Fitting a nanobody to a lysophospholipid acyltransferase

A surface that mixes oily helices with charged loops asks two things of a binder. It must cover the nonpolar side chains closely enough to exclude water, and it must leave the neighbouring polar groups either solvated or paired. That was the problem at this site on a lysophospholipid acyltransferase family protein from an Elusimicrobiota bacterium, and the binder was a nanobody of 124 residues.

Target sequence: MIDRFKIWLVVRVLWLYTYFVGLTSRVRWIGREFEQDLIRRKIPAIYAFWHGRQAMLLYYHKGKDISILISPSKDGEIVARIAACYGIPSVRGSSRKKPAEGLIRLVRVIKRGGHIAITPDGPLGPAQSVKQGVLYLAQALGVPILPLTSSYARKVVFKSWDRFNFPFPFNRAVVAYGSPIYVKKEEDFGRKTEELKQVLDNLTRQADDLVSAL

Starting nanobody: QVQLQESGGGLVQTGGSLRLSCKASGRDLEAYIIAWSRQAPGKQREFVASIFWLLDSTYYSGSVKGRFTVSRDNAKETVYLQMNDLKPEDSAVYYCAAGDVLGGLHSPDDPVYWGRGTQVTVSS

The two are predicted to dock like this:
Amino acid sequence: MIDRFKIWLVVRVLWLYTYFVGLTSRVRWIGREFEQDLIRRKIPAIYAFWHGRQAMLLYYHKGKDISILISPSKDGEIVARIAACYGIPSVRGSSRKKPAEGLIRLVRVIKRGGHIAITPDGPLGPAQSVKQGVLYLAQALGVPILPLTSSYARKVVFKSWDRFNFPFPFNRAVVAYGSPIYVKKEEDFGRKTEELKQVLDNLTRQADDLVSAL
Amino acid sequence: QVQLQESGGGLVQTGGSLRLSCKASGRDLEAYIIAWSRQAPGKQREFVASIFWLLDSTYYSGSVKGRFTVSRDNAKETVYLQMNDLKPEDSAVYYCAAGDVLGGLHSPDDPVYWGRGTQVTVSS
């Protein structure tokens, strides 16, 4: 009873905070036509972004069929409930004991026409280092990677491995998308790894430059 | 946890063929990329080929493309590396490895499971 109420309260406070940040902030969309084109043409995609740049992405993508993989932990339950408040589906399960369960569910999302989201440097980093798993998925499923990032004028940057950007209310934000990236059967994964890293780093630099302060 | 055991190594003449086997055992093999790597004396370990178990999707390094083929047999839980047109520079210890596809094979923090290796020697 008390623990369920505390979880409910934490979820409501965090949902209201992120909603308030979103509502009081002016957002500049860069490259949004890349996402809109994929949705219009009903092309499923893998949304890819650095782990430290995810803070408001639930708000900015609310109501979209983009599935995220969430830990079965108590902290994961909180994140899953916040995602639900924004109409964002989640897939539970990602442990060493059952590593395939989450993956199989993500594959099913793509095959039914939905989208998924992956942080190429997560969950443990190092920061801004592309793990090749996203390339294997894109190649095997025949779907593009849609690179994106966000930036905020007023924020705290945590000292965590991912340098998580935590935004304040009454803010300026940039949400930026890059051109979709396909990984064909004959392509060099080393070159594609570097391509994805450069696109994400360049998008992030451009977003940071557009937002007025650090 | 995944356990891997390689077999099928040996001595072969230049231009010959050899097939390596990697018996994989463990839960949820579908979540794994099974990869072949090789290491010659005095050289760094080098990626050879891989297969994403769930979707039967393969990938090859440039040095072996067109000569080597990776495949899997679900019933036997085995991954094969068919090596054709072997050259002396292919001589190495060949290792089978497994990495979680969501974590990737090259992340220092992700678990990677390795076999013991099997020697392939290509004579002139």

Residues are numbered sequentially along each chain, not by an antibody scheme. Every structure and binding change described here is a prediction model's estimate, not a measurement.

At the start, the nanobody's CDR1 lay against target Pro99, Ala100 and Tyr136. CDR2 covered a nonpolar patch around target Leu103 and Ala140, while CDR3 ran from that patch toward target Lys131 and Arg96. Each trial mutated the working design, meaning the best nanobody so far, and was compared with it.

The first trial, Arg27→Glu + Val101→Met, was predicted to impair binding. In CDR1, Arg27 had only grazed target Lys97, while Val101 in CDR3 had rested on target Leu103. An acid near a lysine and a longer nonpolar chain near a leucine both sound reasonable, but the model could not place this variant reliably, and neither mutation could be singled out.

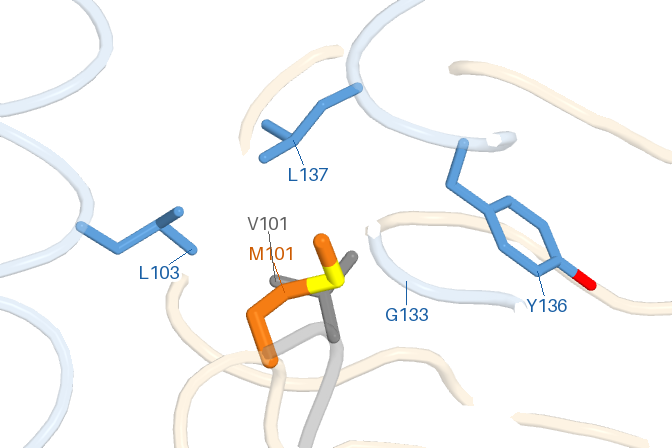
Val101→Met near target Leu103, Gly133, Tyr136 and Leu137, with the old side chain gray, the new one orange and target residues blue. These views use one predicted model apiece and draw its polar contacts as dashes; the discussion ignores those that don't recur across predictions.

For Asp110→Gly, in CDR3, the predicted effect was negative. The aspartate had formed a salt bridge with target Lys131, whereas glycine made no lasting contact. Losing that charge pair was the likely cost, although glycine may also have loosened the loop.

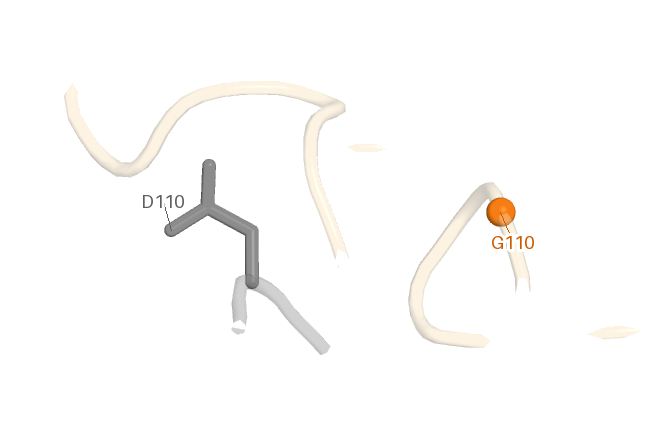
Asp110→Gly, with the old binder laid onto the new pose and no target residue close enough to be drawn.

The variant carrying Asp28→Lys + Leu102→Arg was expected to be a much weaker binder. Asp28 of CDR1 had lain against target Pro99 and Ala100, and Leu102 of CDR3 against target Leu103. No dependable pose emerged. Adding positive charge near the target's Arg96, Lys97 and Lys98 could have caused repulsion, but that remained an inference about the pair.

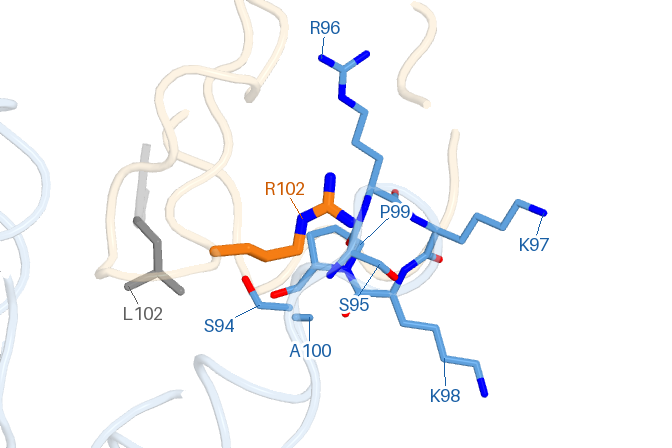
Leu102→Arg beside target residues Ser94 through Ala100, with the variant laid onto the earlier design's pose.

Ile33→Phe was predicted to impair binding. This CDR1 isoleucine had sat against target Tyr136, and with phenylalanine the complex became uncertain. Aromatic rings can pair well, but the space here may have suited only a more compact side chain. The starting nanobody remained the working design.

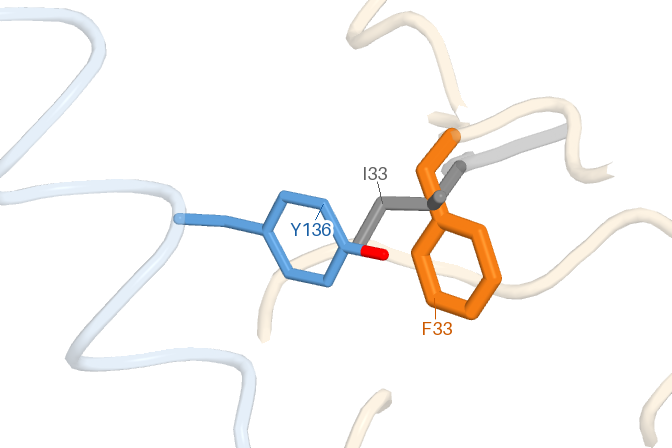
Ile33→Phe beside target Tyr136.

Ala31→Gly, also in CDR1, gave what was expected to be a stronger binder. Alanine had contacted target Pro99 and Ala100, while glycine only brushed Ala100 and Leu103. Elsewhere, nanobody Phe52 gained contact with target Tyr136, and nanobody Leu102 with target Leu69. Removing the methyl group perhaps let the neighbouring loops settle more closely. The glycine was kept.

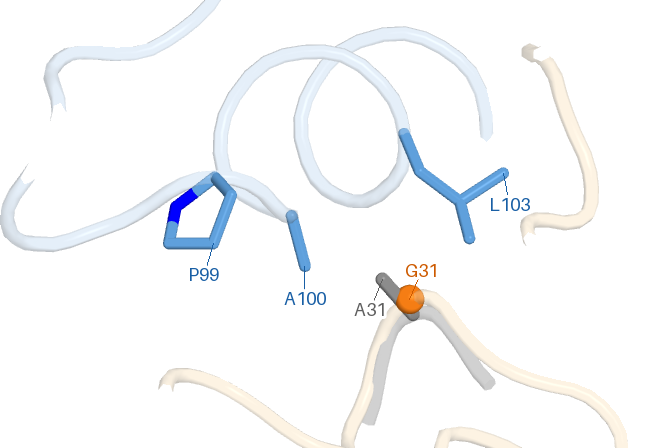
Ala31→Gly near target Pro99, Ala100 and Leu103.

Next, Val101→Trp was predicted to improve binding. Valine had touched target Leu103 and Gly133. Tryptophan reached into a pocket lined by the target's Leu69, Ser95, Pro99, Leu103, Leu106 and Ile118, and hydrogen-bonded to the Pro99 backbone. Nanobody Leu102 gave up its contacts with target Leu69 and Leu103 and met Ser95 instead. The indole seemed well matched to the pocket, offering a broad nonpolar face and an NH for a backbone carbonyl. Trp101 joined the working design.

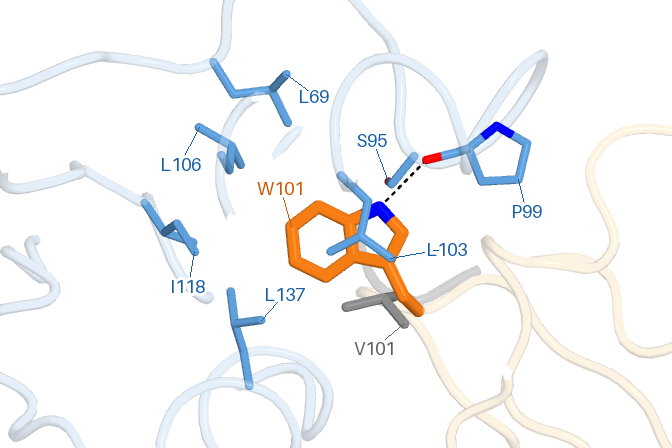
Val101→Trp among target Leu69, Ser95, Pro99, Leu103, Leu106, Ile118 and Leu137.

Asp100→His left predicted binding about the same. In CDR3, the aspartate had contacted target Ser95 and Pro99. Histidine kept Pro99 and hydrogen-bonded to the target backbone at Ser94 and Ser95, but nanobody Trp101 and Leu102 both lost touch with Ser95. Gains and losses may have cancelled, and the aspartate stayed.

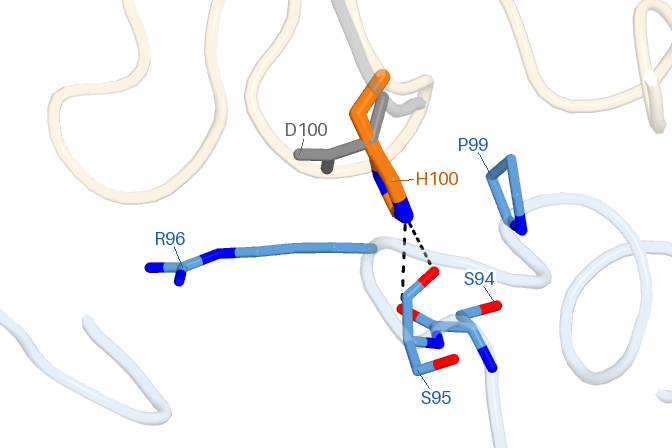
Asp100→His near target Ser94, Ser95, Arg96 and Pro99.

The predicted effect of Leu102→His was likewise neutral. Histidine preserved the leucine's contacts with target Ser95 and Lys131, along with its main-chain hydrogen bond to Gly133. It added a bond to the target's Gly122 backbone, while nanobody Ser107 lost one to target Lys131. The position evidently tolerated a polar ring, but the mutation was not adopted.

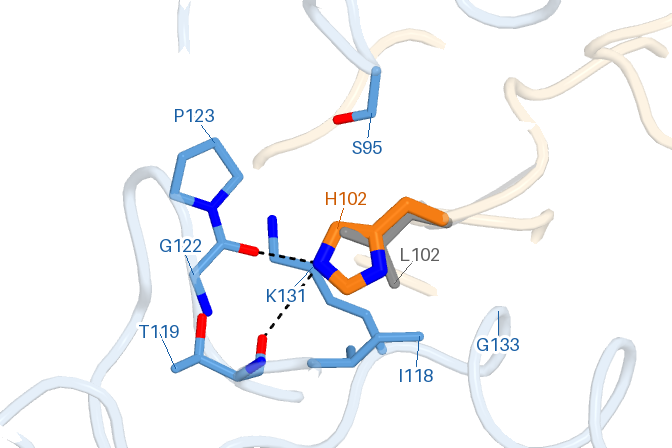
Leu102→His near target Ser95, Gly122, Lys131 and Gly133.

With Gly31→His + Ile33→Phe, the nanobody was expected to be a far weaker binder. Gly31 had skimmed target Pro99, Ala100 and Leu103, and Ile33 had met target Tyr136. With rings at both positions, the model found no convincing arrangement. Crowding of CDR1 was plausible, but Phe33 had already been unfavourable alone, so the histidine's share was unclear.

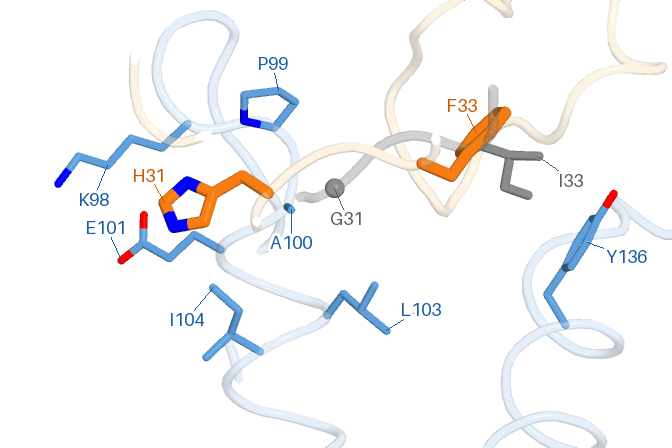
Gly31→His + Ile33→Phe near target Pro99, Ala100, Leu103 and Tyr136.

For Phe52→Leu + Asp109→Glu, the predicted effect was positive. In CDR2, phenylalanine had touched target Leu103, Tyr136, Leu137 and Ala140, of which leucine retained only Tyr136. In CDR3, the longer glutamate kept target Pro126 and also reached Gly125. These contacts did not readily explain the gain, and neither mutation could be credited alone. Both were carried forward.

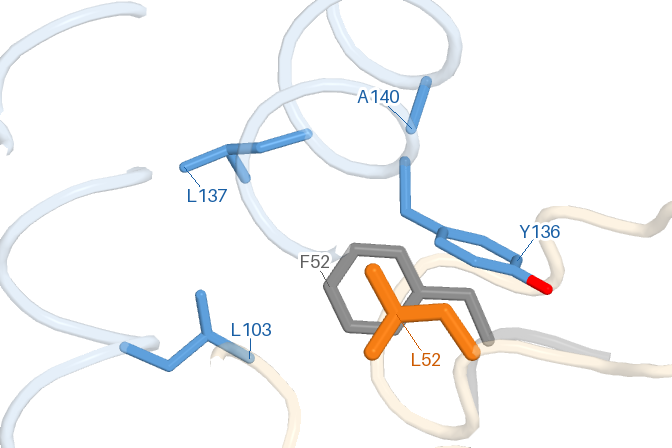
Phe52→Leu near target Leu103, Tyr136, Leu137 and Ala140.

The double reversion Leu52→Phe + Trp101→Val was predicted to impair binding severely. Phenylalanine regained target Leu103, Leu137 and Ala140, but valine reached only Leu103 and Gly133, giving up most of the pocket and the bond to Pro99. The pose shifted, and hydrogen bonds from nanobody Leu102 to target Gly133 and from nanobody His106 to target Gln132 disappeared. Given the earlier single mutation at 101, losing the tryptophan probably contributed.

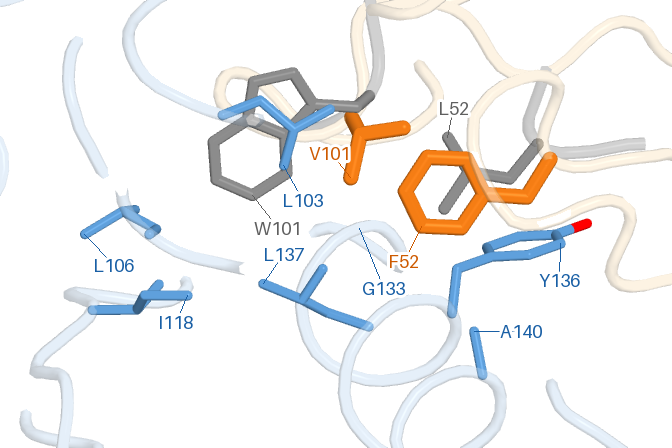
Leu52→Phe + Trp101→Val near target Leu103, Leu106, Ile118, Tyr136 and Leu137.

Ile33→Trp had a strongly negative predicted effect. Like isoleucine, tryptophan contacted target Tyr136. Some contacts appeared elsewhere, and nanobody His106 lost its hydrogen bond to target Gln132, but this hardly accounted for so large a decline. Taken with the phenylalanine result, it suggested that position 33 accommodated aromatic bulk poorly. Isoleucine stayed.

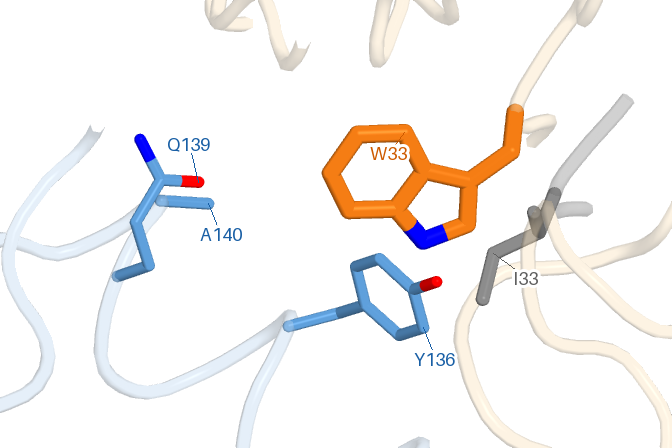
Ile33→Trp near target Tyr136, Gln139 and Ala140.

The CDR3 pair Leu102→Tyr + Leu105→Val was predicted to improve binding. Tyrosine kept the leucine's contacts with target Ser95, Lys131 and Gly133, extended to Ile118, Gly122 and Pro123, and hydrogen-bonded to Thr119, including its backbone. Neither residue at nanobody position 105 made a persistent contact. A ring with a polar tip plausibly suited this partly polar recess, reaching farther than histidine had, although an indirect contribution from valine could not be excluded. Both entered the working design.

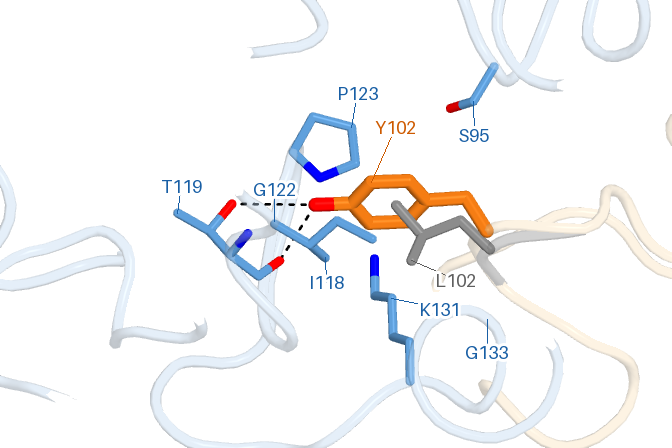
Leu102→Tyr among target Ser95, Ile118, Thr119, Gly122, Pro123, Lys131 and Gly133.

Trp101→Phe produced what was expected to be a much weaker binder. Phenylalanine still touched target Leu103, Ile118 and Leu137 and picked up Gly133 and Val134, but it lost Leu69, Leu106 and Pro99, including the backbone hydrogen bond. Next door, nanobody Tyr102 lost target Ile118 and its bond to the Thr119 backbone. An aromatic ring was apparently not enough: the indole's size and NH seemed both to fit the pocket and to help position the neighbouring tyrosine. Tryptophan was retained.

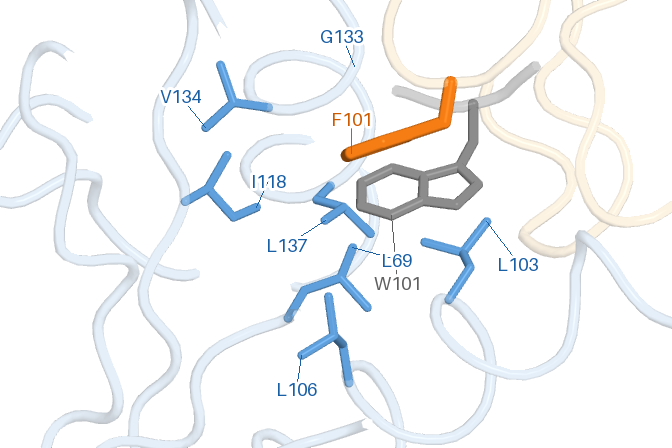
Trp101→Phe among target Leu69, Leu103, Leu106, Ile118, Gly133, Val134 and Leu137.

Tyr59→Trp + Asp100→Ser made little difference to predicted binding. In CDR2, tyrosine had lain along target Glu187, Asp188 and Phe189, hydrogen-bonding to the Phe189 backbone. Tryptophan gave up that bond and lay against target Leu135, Tyr136 and Phe189. Ser100 lost target Pro99 but bonded to the Ser95 backbone. The changes may have offset one another, and neither was kept.

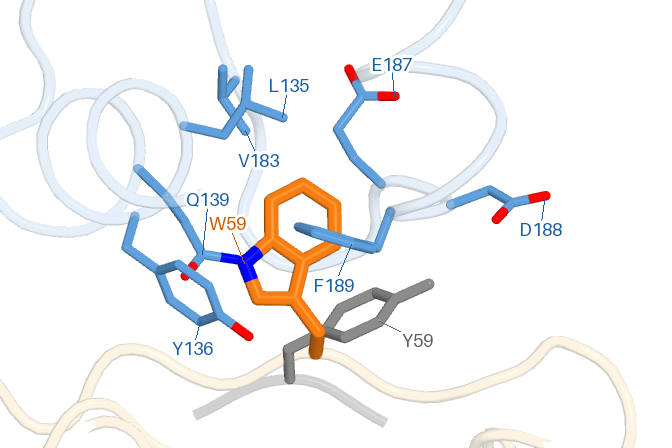
Tyr59→Trp near target Leu135, Tyr136, Glu187, Asp188 and Phe189.

Tyr59→Thr, on its own, was predicted to improve binding. Threonine kept contact with target Phe189 and hydrogen-bonded to the backbone at both Glu187 and Phe189. Nanobody Ser57 gained a bond to the target's Tyr136 backbone and nanobody Leu52 reached target Leu103, although contacts from Leu55 to target Leu141 and from Ser57 to target Ala140 lapsed. A short hydroxyl-bearing side chain probably let CDR2 sit closer to this loop than either large ring had. Thr59 was carried forward.

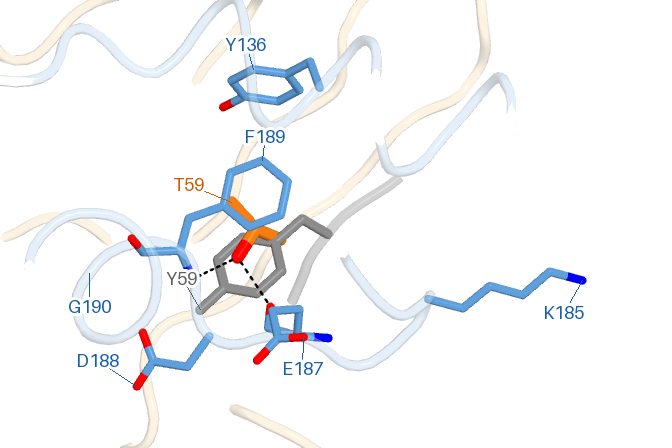
Tyr59→Thr near target Tyr136, Glu187, Asp188 and Phe189.

For the CDR3 mutation Gly103→His, the predicted effect was negative. Histidine made firmer contact with target Lys131 than glycine had. Over in CDR2, however, Ser50 lost its hydrogen bond to target Tyr136, and Leu52 lost both target Leu103 and Tyr136. Despite some new contacts nearby, the added side chain seemed to unsettle the fit around Tyr136. Glycine stayed.

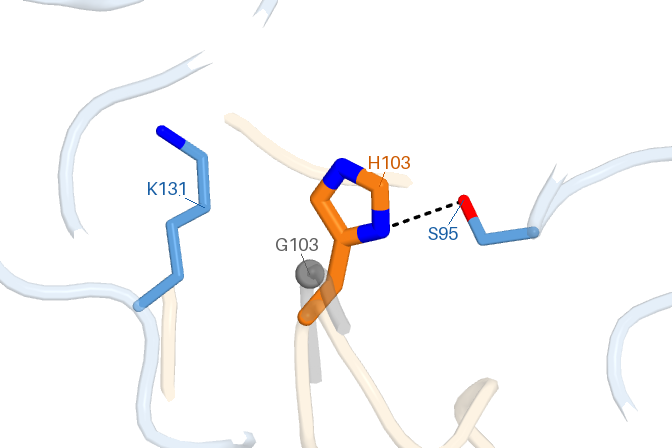
Gly103→His near target Ser95 and Lys131.

The best design overall carried Ala31→Gly + Phe52→Leu + Tyr59→Thr + Val101→Trp + Leu102→Tyr + Leu105→Val + Asp109→Glu. It was expected to be a far stronger binder than the starting nanobody, and its interface was modelled with confidence.

Final nanobody: QVQLQESGGGLVQTGGSLRLSCKASGRDLEGYIIAWSRQAPGKQREFVASILWLLDSTTYSGSVKGRFTVSRDNAKETVYLQMNDLKPEDSAVYYCAAGDWYGGVHSPEDPVYWGRGTQVTVSS

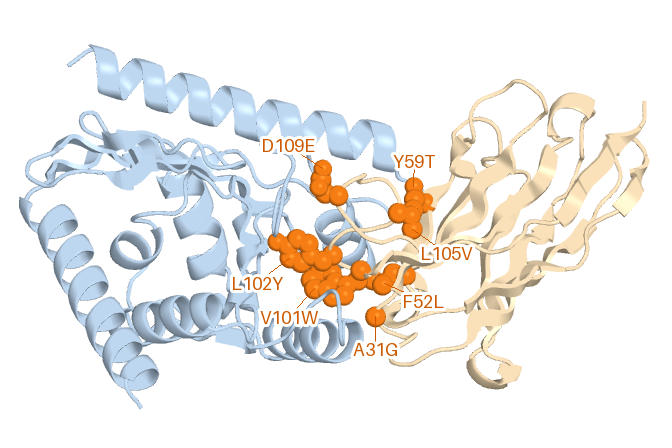
The whole final complex, with the target pale blue, the binder pale orange and side chains that differ from the start shown as orange spheres.

For this target, the predictions favoured an interface anchored by CDR3. Nanobody position 101 called for tryptophan, filling the pocket around target Leu69, Leu103, Leu106 and Ile118 while bonding to the Pro99 backbone. Beside it, the preferred design used Tyr102 to reach target Thr119, and an acid at 110 to pair with target Lys131 and Arg96. Around the target's Leu103, Tyr136 and Ala140, it used aliphatic side chains at nanobody positions 33, 52, 54 and 55, with hydrogen bonds from Ser50 and Ser57. A small hydroxyl at 59 suited the target backbone at Glu187 and Phe189, and glycine was favoured at nanobody positions 31 and 103.

The predictions argued against aromatic residues at 33, a smaller residue in place of Trp101, removal of the acid at 110 and, less certainly, positive charge at 28 and 102 together. Extra bulk was favoured where the target offered a recess to receive it, while elsewhere a smaller side chain often gave the better modelled fit.